The target is Flavin reductase like domain-containing protein: MKKTSDIGKYYYCFPQTVAMIGVQKNIMPAAWHTPISADPALYGVLISPKRYTYELLMKENGFTVCFLDVNYAPLCAQTGSTSGRIVDKMKTFNITYTRAEKVNGPILENSYAAYECEKFDVQEYGDHFLFVGKIVLLHFQEGIVDNDRLTDEKKIAPMLYFGKDRYITTDPHRLKIYKRSFN

The starting nanobody, numbered sequentially like the target: DVQLVESGGGLVNPGGSLRLSCAASGRPVSSVIMGWFRQAPGKEREFVVAIFRRGHILDAVSLEGRFTISRDNAKNTVYLQINSLRPEDTAVYYCASTDPKNGNGVRLNGGFDYWGQGTLVTVSS

The predicted pose of the binder on its target:
Amino acid sequence: MKKTSDIGKYYYCFPQTVAMIGVQKNIMPAAWHTPISADPALYGVLISPKRYTYELLMKENGFTVCFLDVNYAPLCAQTGSTSGRIVDKMKTFNITYTRAEKVNGPILENSYAAYECEKFDVQEYGDHFLFVGKIVLLHFQEGIVDNDRLTDEKKIAPMLYFGKDRYITTDPHRLKIYKRSFN
Amino acid sequence: DVQLVESGGGLVNPGGSLRLSCAASGRPVSSVIMGWFRQAPGKEREFVVAIFRRGHILDAVSLEGRFTISRDNAKNTVYLQINSLRPEDTAVYYCASTDPKNGNGVRLNGGFDYWGQGTLVTVSS
Repeated sequence: MKKTSDIGKYYYCFPQTVAMIGVQKNIMPAAWHTPISADPALYGVLISPKRYTYELLMKENGFTVCFLDVNYAPLCAQTGSTSGRIVDKMKTFNITYTRAEKVNGPILENSYAAYECEKFDVQEYGDHFLFVGKIVLLHFQEGIVDNDRLTDEKKIAPMLYFGKDRYITTDPHRLKIYKRSFN
Repeated sequence: DVQLVESGGGLVNPGGSLRLSCAASGRPVSSVIMGWFRQAPGKEREFVVAIFRRGHILDAVSLEGRFTISRDNAKNTVYLQINSLRPEDTAVYYCASTDPKNGNGVRLNGGFDYWGQGTLVTVSS
């Protein structure tokens, strides 16, 4: 195993699920997001203050997090390379959406899952802000999850980002299950 | 050792303006997050506005930009400018600050480490 103190683009070393972060009529792709807590249900997204989405998030009471199939990678590239300050992304890229119920943001119609998040905590970390939201509503396509909210891995192809405009997905034929025992 | 003292509250007419002050001691106001909260009679304390260490400002959307935070580092003081005052703005206004060891964030439901005693703003009818 090699090592270096030249940190560089360390965040290219592992795949990240891409989410579309929505506020008002704007969306932005983000690879830097994570569950924060199960109870209360908290979700975090990291946004650079250079982005229009940051300005909206600093003013709005919440945001949406939408998850799209890997086949929507062109939309991710298009929306990530333009600013909603200048461009009406929804009209320009022919994006179909509905308005979220609990927060001021879009739910993209092609999402296999989406969260509506009310802002809970905002923290500054270096050149990004962590926006933590309390998940107040879940959206998911019918038949994608069972009663335990387990995703059917055969019915989604999650968008994973590897940096430098590279996108990949999962292979459900390589699913492995190892039951844990808590005796 | 950190102390926050609010001042500038009082009785004002609707449509008027008021500037609240928060004099801080124990730490530079530029080294912490400073915020304003308010509590109307019979209501929960609510977030108004905060200023991060590097000057980023987080506003409450329900207040429609009528509330402006500013900071005077030389006087170690934070201000809240309240414009277009309405009767529903009647509340006790609290200044608050974070402890840097507990992170660099704003919890919108309150969760600041240090609090002032509050100053009452009453908007007459």

Every structure and binding outcome described here is computed, not measured.

## Step 1: Arg107 and Leu108

What would you expect from Arg107→Thr/Leu108→Ile in the binder? Expect weaker binding. In the starting design, our baseline, these CDR3 residues lie along a target strand: Arg107 grazes Phe120 and Asp121, while Leu108 rests against Lys119 and forms a backbone hydrogen bond with Phe120. The variant cannot be placed reliably on the target, and neither replacement can be blamed alone. Both are dropped.

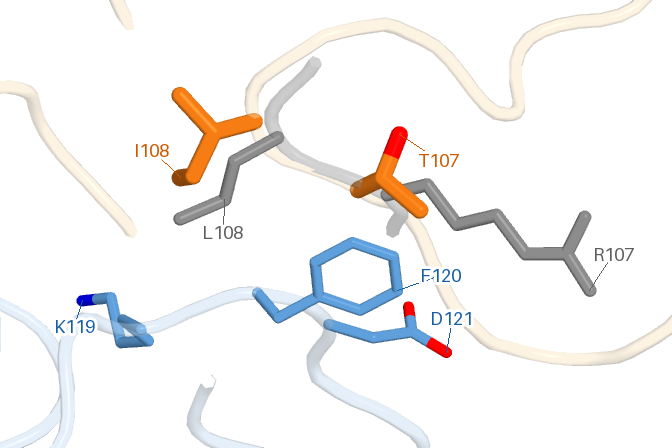
Arg107→Thr/Leu108→Ile, with old side chains in gray, new ones in orange, and target Lys119, Phe120 and Asp121 in blue. Dashes in these pictures mark polar contacts in a single prediction; a bond that most other predictions lack is treated as absent in the text.

## Step 2: Arg54 and Arg107

True or false: Arg54→Tyr/Arg107→Ser weakens the binder? True, predicted binding falls, so the baseline stays. Arg54 in CDR2 forms a salt bridge with target Glu124, and Arg107 sits near target Asp121. The variant has no dependable pose, but removing positive charges beside these acidic residues is a plausible cause.

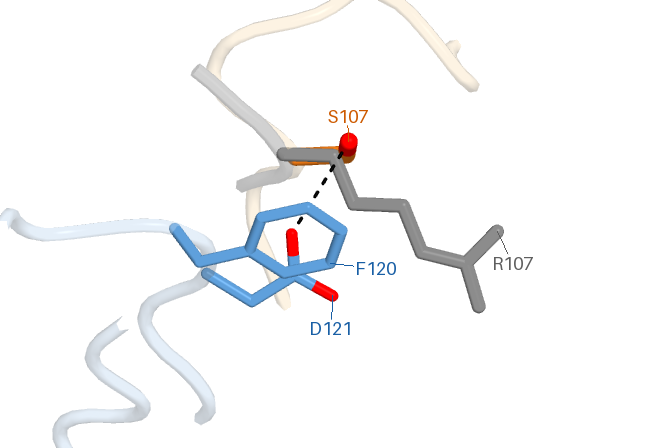
Arg107→Ser beside target Phe120 and Asp121.

## Step 3: Gly105 and Leu108

Is binding preserved, improved or reduced after Gly105→Lys/Leu108→Met? Improved, according to the prediction. Gly105 only brushes the target strand, whereas lysine lies against its Gln123. Met108 keeps leucine's contacts and adds packing against target Phe120. These longer, flexible side chains may cover the strand better, although binder Phe52 loses its packing on target Glu124 and binder Asn104 loses a hydrogen bond to it. Both replacements enter the baseline.

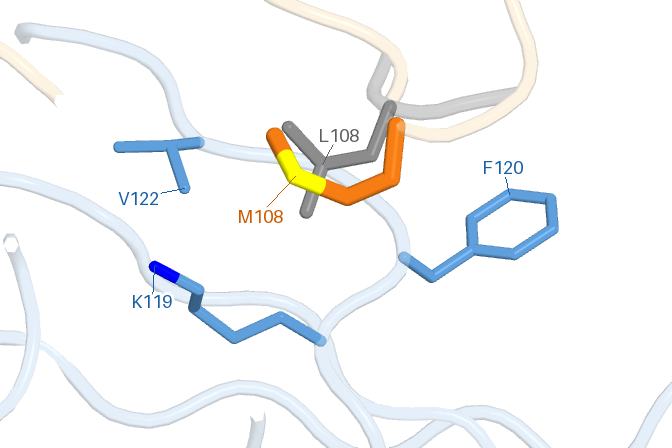
Leu108→Met with target Lys119, Phe120 and Val122.

## Step 4: Val32 and Phe112

Does Val32→Leu/Phe112→Leu make the association less stable? No, it is predicted to become more stable, and both are kept. Neither position, in CDR1 and CDR3 respectively, touches the target consistently before or after. Elsewhere, binder Asn104 gains packing against target Glu124, and framework Val61 loses its packing against target Lys59. The contacts do not explain the gain.

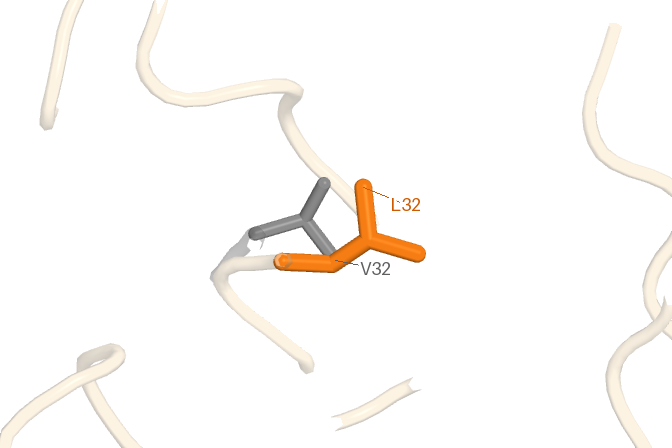
Val32→Leu, with no target residue near enough to draw.

## Step 5: Phe52 and His56

Would ordering Phe52→Leu/His56→Arg give you a better binder? No, the prediction is a far worse one, so the baseline stands. In CDR2, Phe52 contacts target Met58, Val122 and Phe129. His56 lies against target Pro49, Tyr54 and Phe129 and hydrogen-bonds to that tyrosine. The variant finds no convincing placement, perhaps because this largely hydrophobic patch suits the rings better than a smaller leucine and a long, charged arginine.

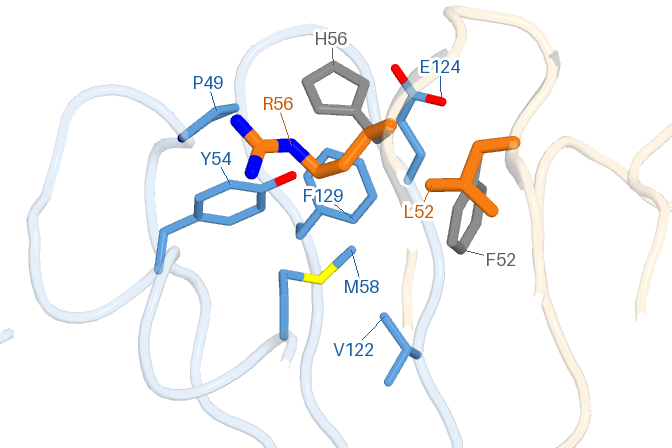
Phe52→Leu/His56→Arg overlaid on the baseline pose, with target Pro49, Tyr54, Met58, Val122, Glu124 and Phe129.

## Step 6: Asn109

Is the Asn109→Ser variant a poorer binder than the baseline? No, it is modelled as a better one and carried forward. In CDR3, Asn109 skims target Phe120, while serine makes no lasting contact. Binder Asp59 gains packing against target Lys59, and binder Asn104 loses its packing against target Glu124. The smaller residue may help the loop settle, but the contacts give no clear reason.

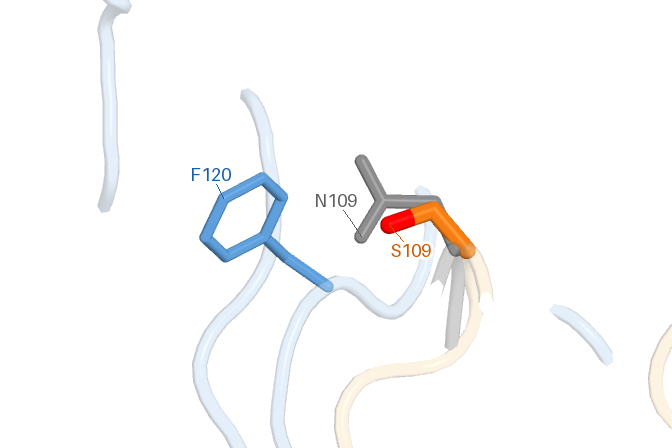
Asn109→Ser near target Phe120.

## Step 7: Leu58 and Asp59

What should happen with Leu58→Tyr/Asp59→Ile in CDR2? Expect much weaker binding. Binder Leu58 nestles against target Met58 and Val122, while binder Asp59 shares a backbone hydrogen bond with Met58 and touches target Lys59. The variant's position on the target is uncertain. Tyrosine may be too bulky, or the branched isoleucine may disturb the backbone pairing. Neither is kept.

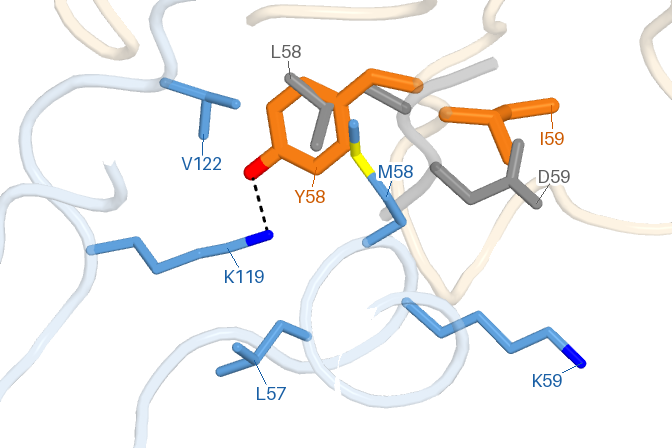
Leu58→Tyr/Asp59→Ile with target Leu57, Met58, Lys59, Lys119 and Val122.

## Step 8: His56 and Val106

True or false: His56→Trp/Val106→Ile weakens binding? True, and the predicted loss is large. Trp56 packs against target Pro49, Tyr54 and Phe129 but lacks histidine's hydrogen bond to Tyr54. Ile106 retains valine's backbone bond with target Val122, while binder Asp59 stops packing against target Lys59. The missing hydrogen bond may matter, though so may extra bulk at either site. The baseline is unchanged.

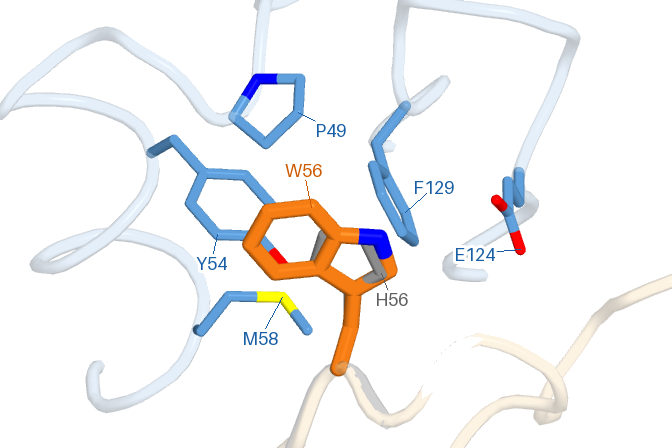
His56→Trp among target Pro49, Tyr54, Met58, Glu124 and Phe129.

## Step 9: Asp59 and Thr98

Does Asp59→Ser/Thr98→Lys preserve, improve or reduce binding? It improves computed binding, and the pair joins the baseline. Ser59 keeps the backbone bond with target Met58 but gives up aspartate's packing against target Lys59. Position 98 in CDR3 has no persistent target contact either way, and binder Lys105 loses packing against target Asp121. The aspartate thus seems dispensable, but these contacts leave the improvement unexplained.

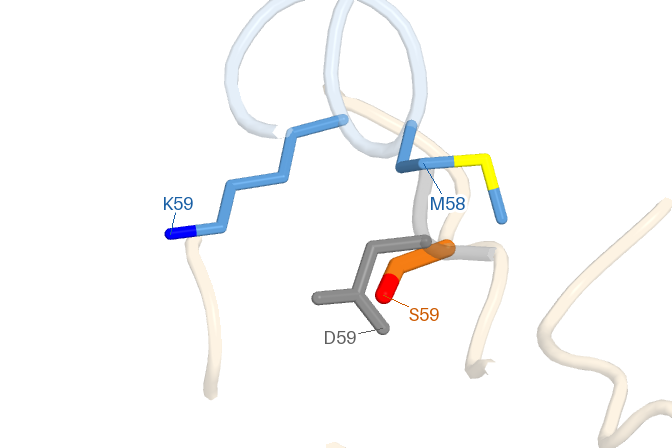
Asp59→Ser beside target Met58 and Lys59.

## Step 10: Phe52 and Leu58

Does Phe52→Tyr/Leu58→Tyr destabilize the complex? Yes, severely in the prediction, so both are discarded. Both original residues press against target Met58 and Val122, and Phe52 also reaches target Glu124 and Phe129. No trustworthy pose emerges with the tyrosines, whose added size and hydroxyl groups probably fit this greasy surface poorly.

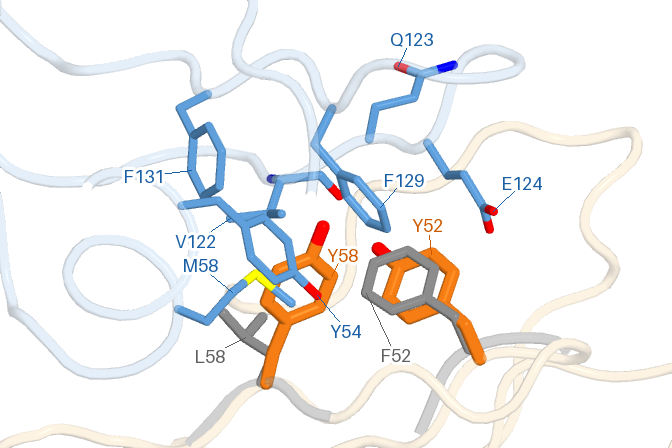
Phe52→Tyr/Leu58→Tyr overlaid on the baseline pose, with target residues including Met58, Val122, Glu124 and Phe129.

## Step 11: Leu58

Would Leu58→Ile give you a better binder than you have now? No, it is expected to be worse, and leucine stays. Isoleucine touches the same target residues, Met58 and Val122, so no lost partner accounts for the result. Because the side chains are isomers, shape seems to matter here as well as hydrophobicity.

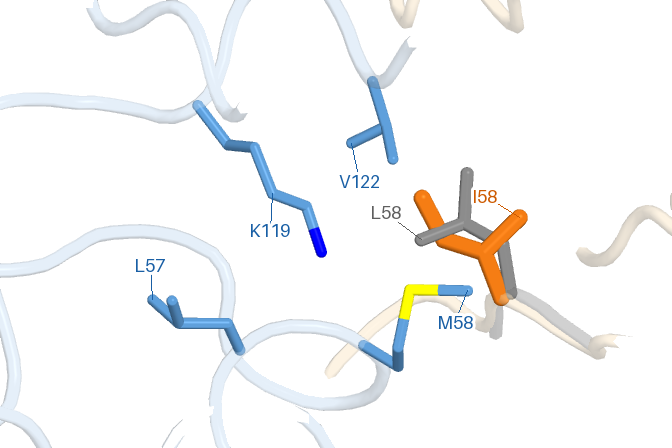
Leu58→Ile with target Leu57, Met58, Lys119 and Val122.

## Step 12: Val106 and Met108

Is Val106→Ile/Met108→Ile a poorer binder than the baseline? Yes, far poorer by prediction, and it is set aside. Val106 and Met108 form backbone bonds with target Val122 and Phe120 respectively, and Met108 also lies against Lys119 and Phe120. The variant cannot be positioned with confidence. Isoleucine may hinder this strand pairing, consistent with steps 1 and 8, but neither replacement is tested alone.

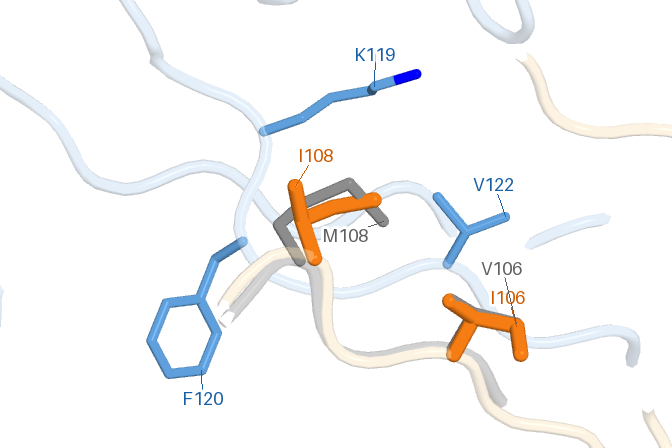
Val106→Ile/Met108→Ile along target Lys119, Phe120 and Val122.

## Step 13: Phe52 and Ser59

What would you expect of Phe52→Leu/Ser59→Phe? Expect far weaker binding, leaving the baseline in place. Leu52 retains target Phe129 but no longer reaches Met58, Val122 or Glu124, while Phe59 keeps the backbone bond to Met58. Binder Arg54 loses its hydrogen bond to the backbone of target Gly126. Binder Asn104 trades its bonds with target Glu124, including the backbone pairing, for others to Gln123 and the Glu124 backbone, and binder Lys105 regains packing against target Asp121. Leucine probably underfills the patch, as step 5 also suggests, though Phe59 may contribute.

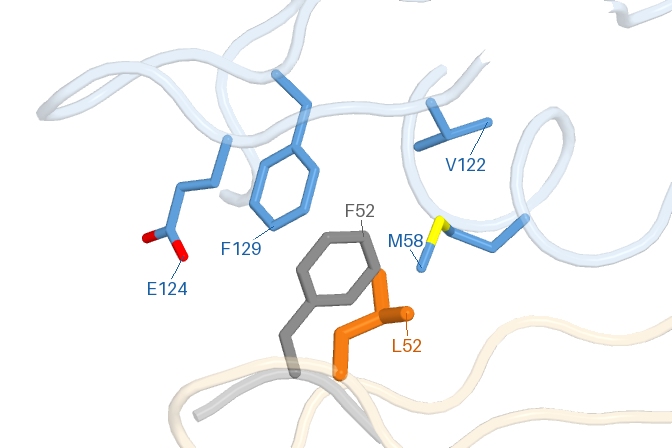
Phe52→Leu with target Met58, Val122, Glu124 and Phe129.

## Step 14: Leu58 and Gly103

True or false: Leu58→Asn/Gly103→Thr makes a weaker binder? True, modelled binding drops sharply, and neither is adopted. The variant has no well-defined pose. Polar asparagine is likely a poor substitute for leucine against target Met58 and Val122. Gly103 makes no regular target contact, but replacing it could restrict how CDR3 bends.

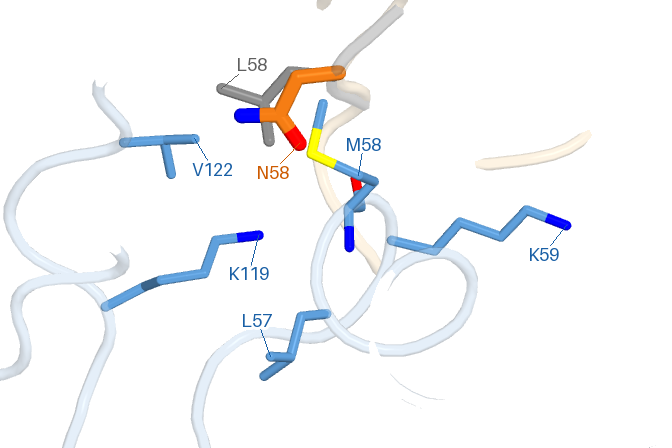
Leu58→Asn overlaid on the baseline pose, with target Leu57, Met58, Lys59, Lys119 and Val122.

## Step 15: Asn104

Is binding preserved, improved or reduced by Asn104→Lys? It is predicted to be greatly reduced, so asparagine remains. Asn104 in CDR3 pairs its backbone with that of target Glu124 and makes a further hydrogen bond to it. Lysine looks like a natural partner for glutamate, yet yields no reliable placement. Hydrogen-bond geometry apparently matters more here than opposite charge.

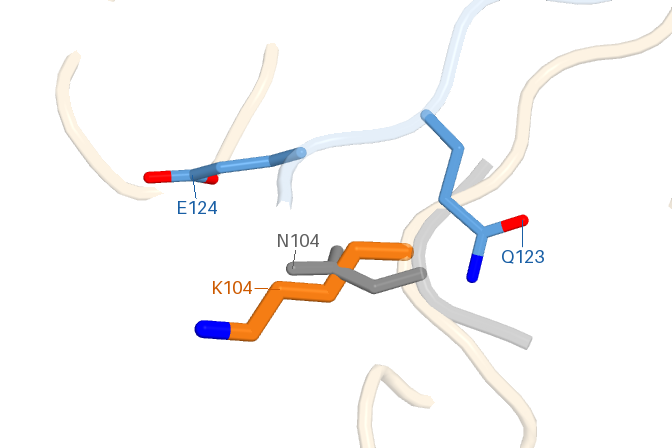
Asn104→Lys beside target Gln123 and Glu124.

## What the target wants

The best design is the baseline from step 9, carrying Val32→Leu/Asp59→Ser/Thr98→Lys/Gly105→Lys/Leu108→Met/Asn109→Ser. It is predicted to bind far better than the start, with moderate confidence in its interface.

Its sequence: DVQLVESGGGLVNPGGSLRLSCAASGRPVSSLIMGWFRQAPGKEREFVVAIFRRGHILSAVSLEGRFTISRDNAKNTVYLQINSLRPEDTAVYYCASKDPKNGNKVRMSGGLDYWGQGTLVTVSS

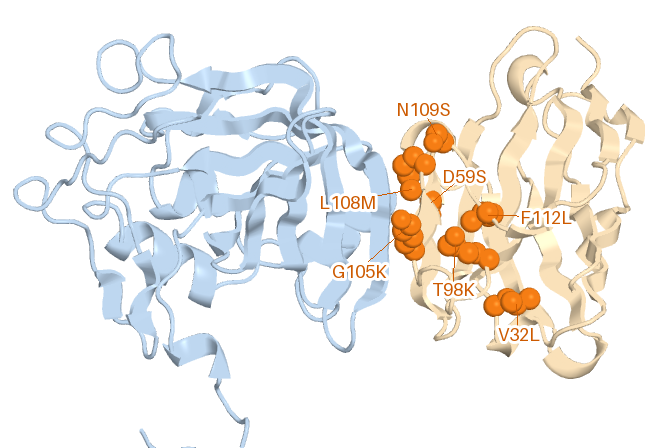
The final complex, with the target pale blue, the binder pale orange and the changed side chains as orange spheres.

The predictions favor a CDR2 that closely fits the target's hydrophobic patch around Met58, Val122 and Phe129. That means phenylalanine at 52, leucine at 58, and histidine at 56 to hydrogen-bond with target Tyr54. Alongside, binder Arg54 supplies a positive charge for target Glu124, while binder Ser59 and Val61 bond through their backbones to target Met58 and Lys59.

They also favor a CDR3 that pairs with the target strand, with Asn104, Val106 and a flexible Met108 making backbone bonds to Glu124, Val122 and Phe120. Between them, the binder's positively charged Lys105 and Arg107 form salt bridges with target Asp121.

The clearest replacements to avoid are Leu58→Ile and Asn104→Lys, each tested alone. Paired replacements also caution against leucine or tyrosine at binder position 52, larger residues at 56, tyrosine or asparagine at 58, isoleucine at 106 or 108, and removing the arginines at 54 and 107.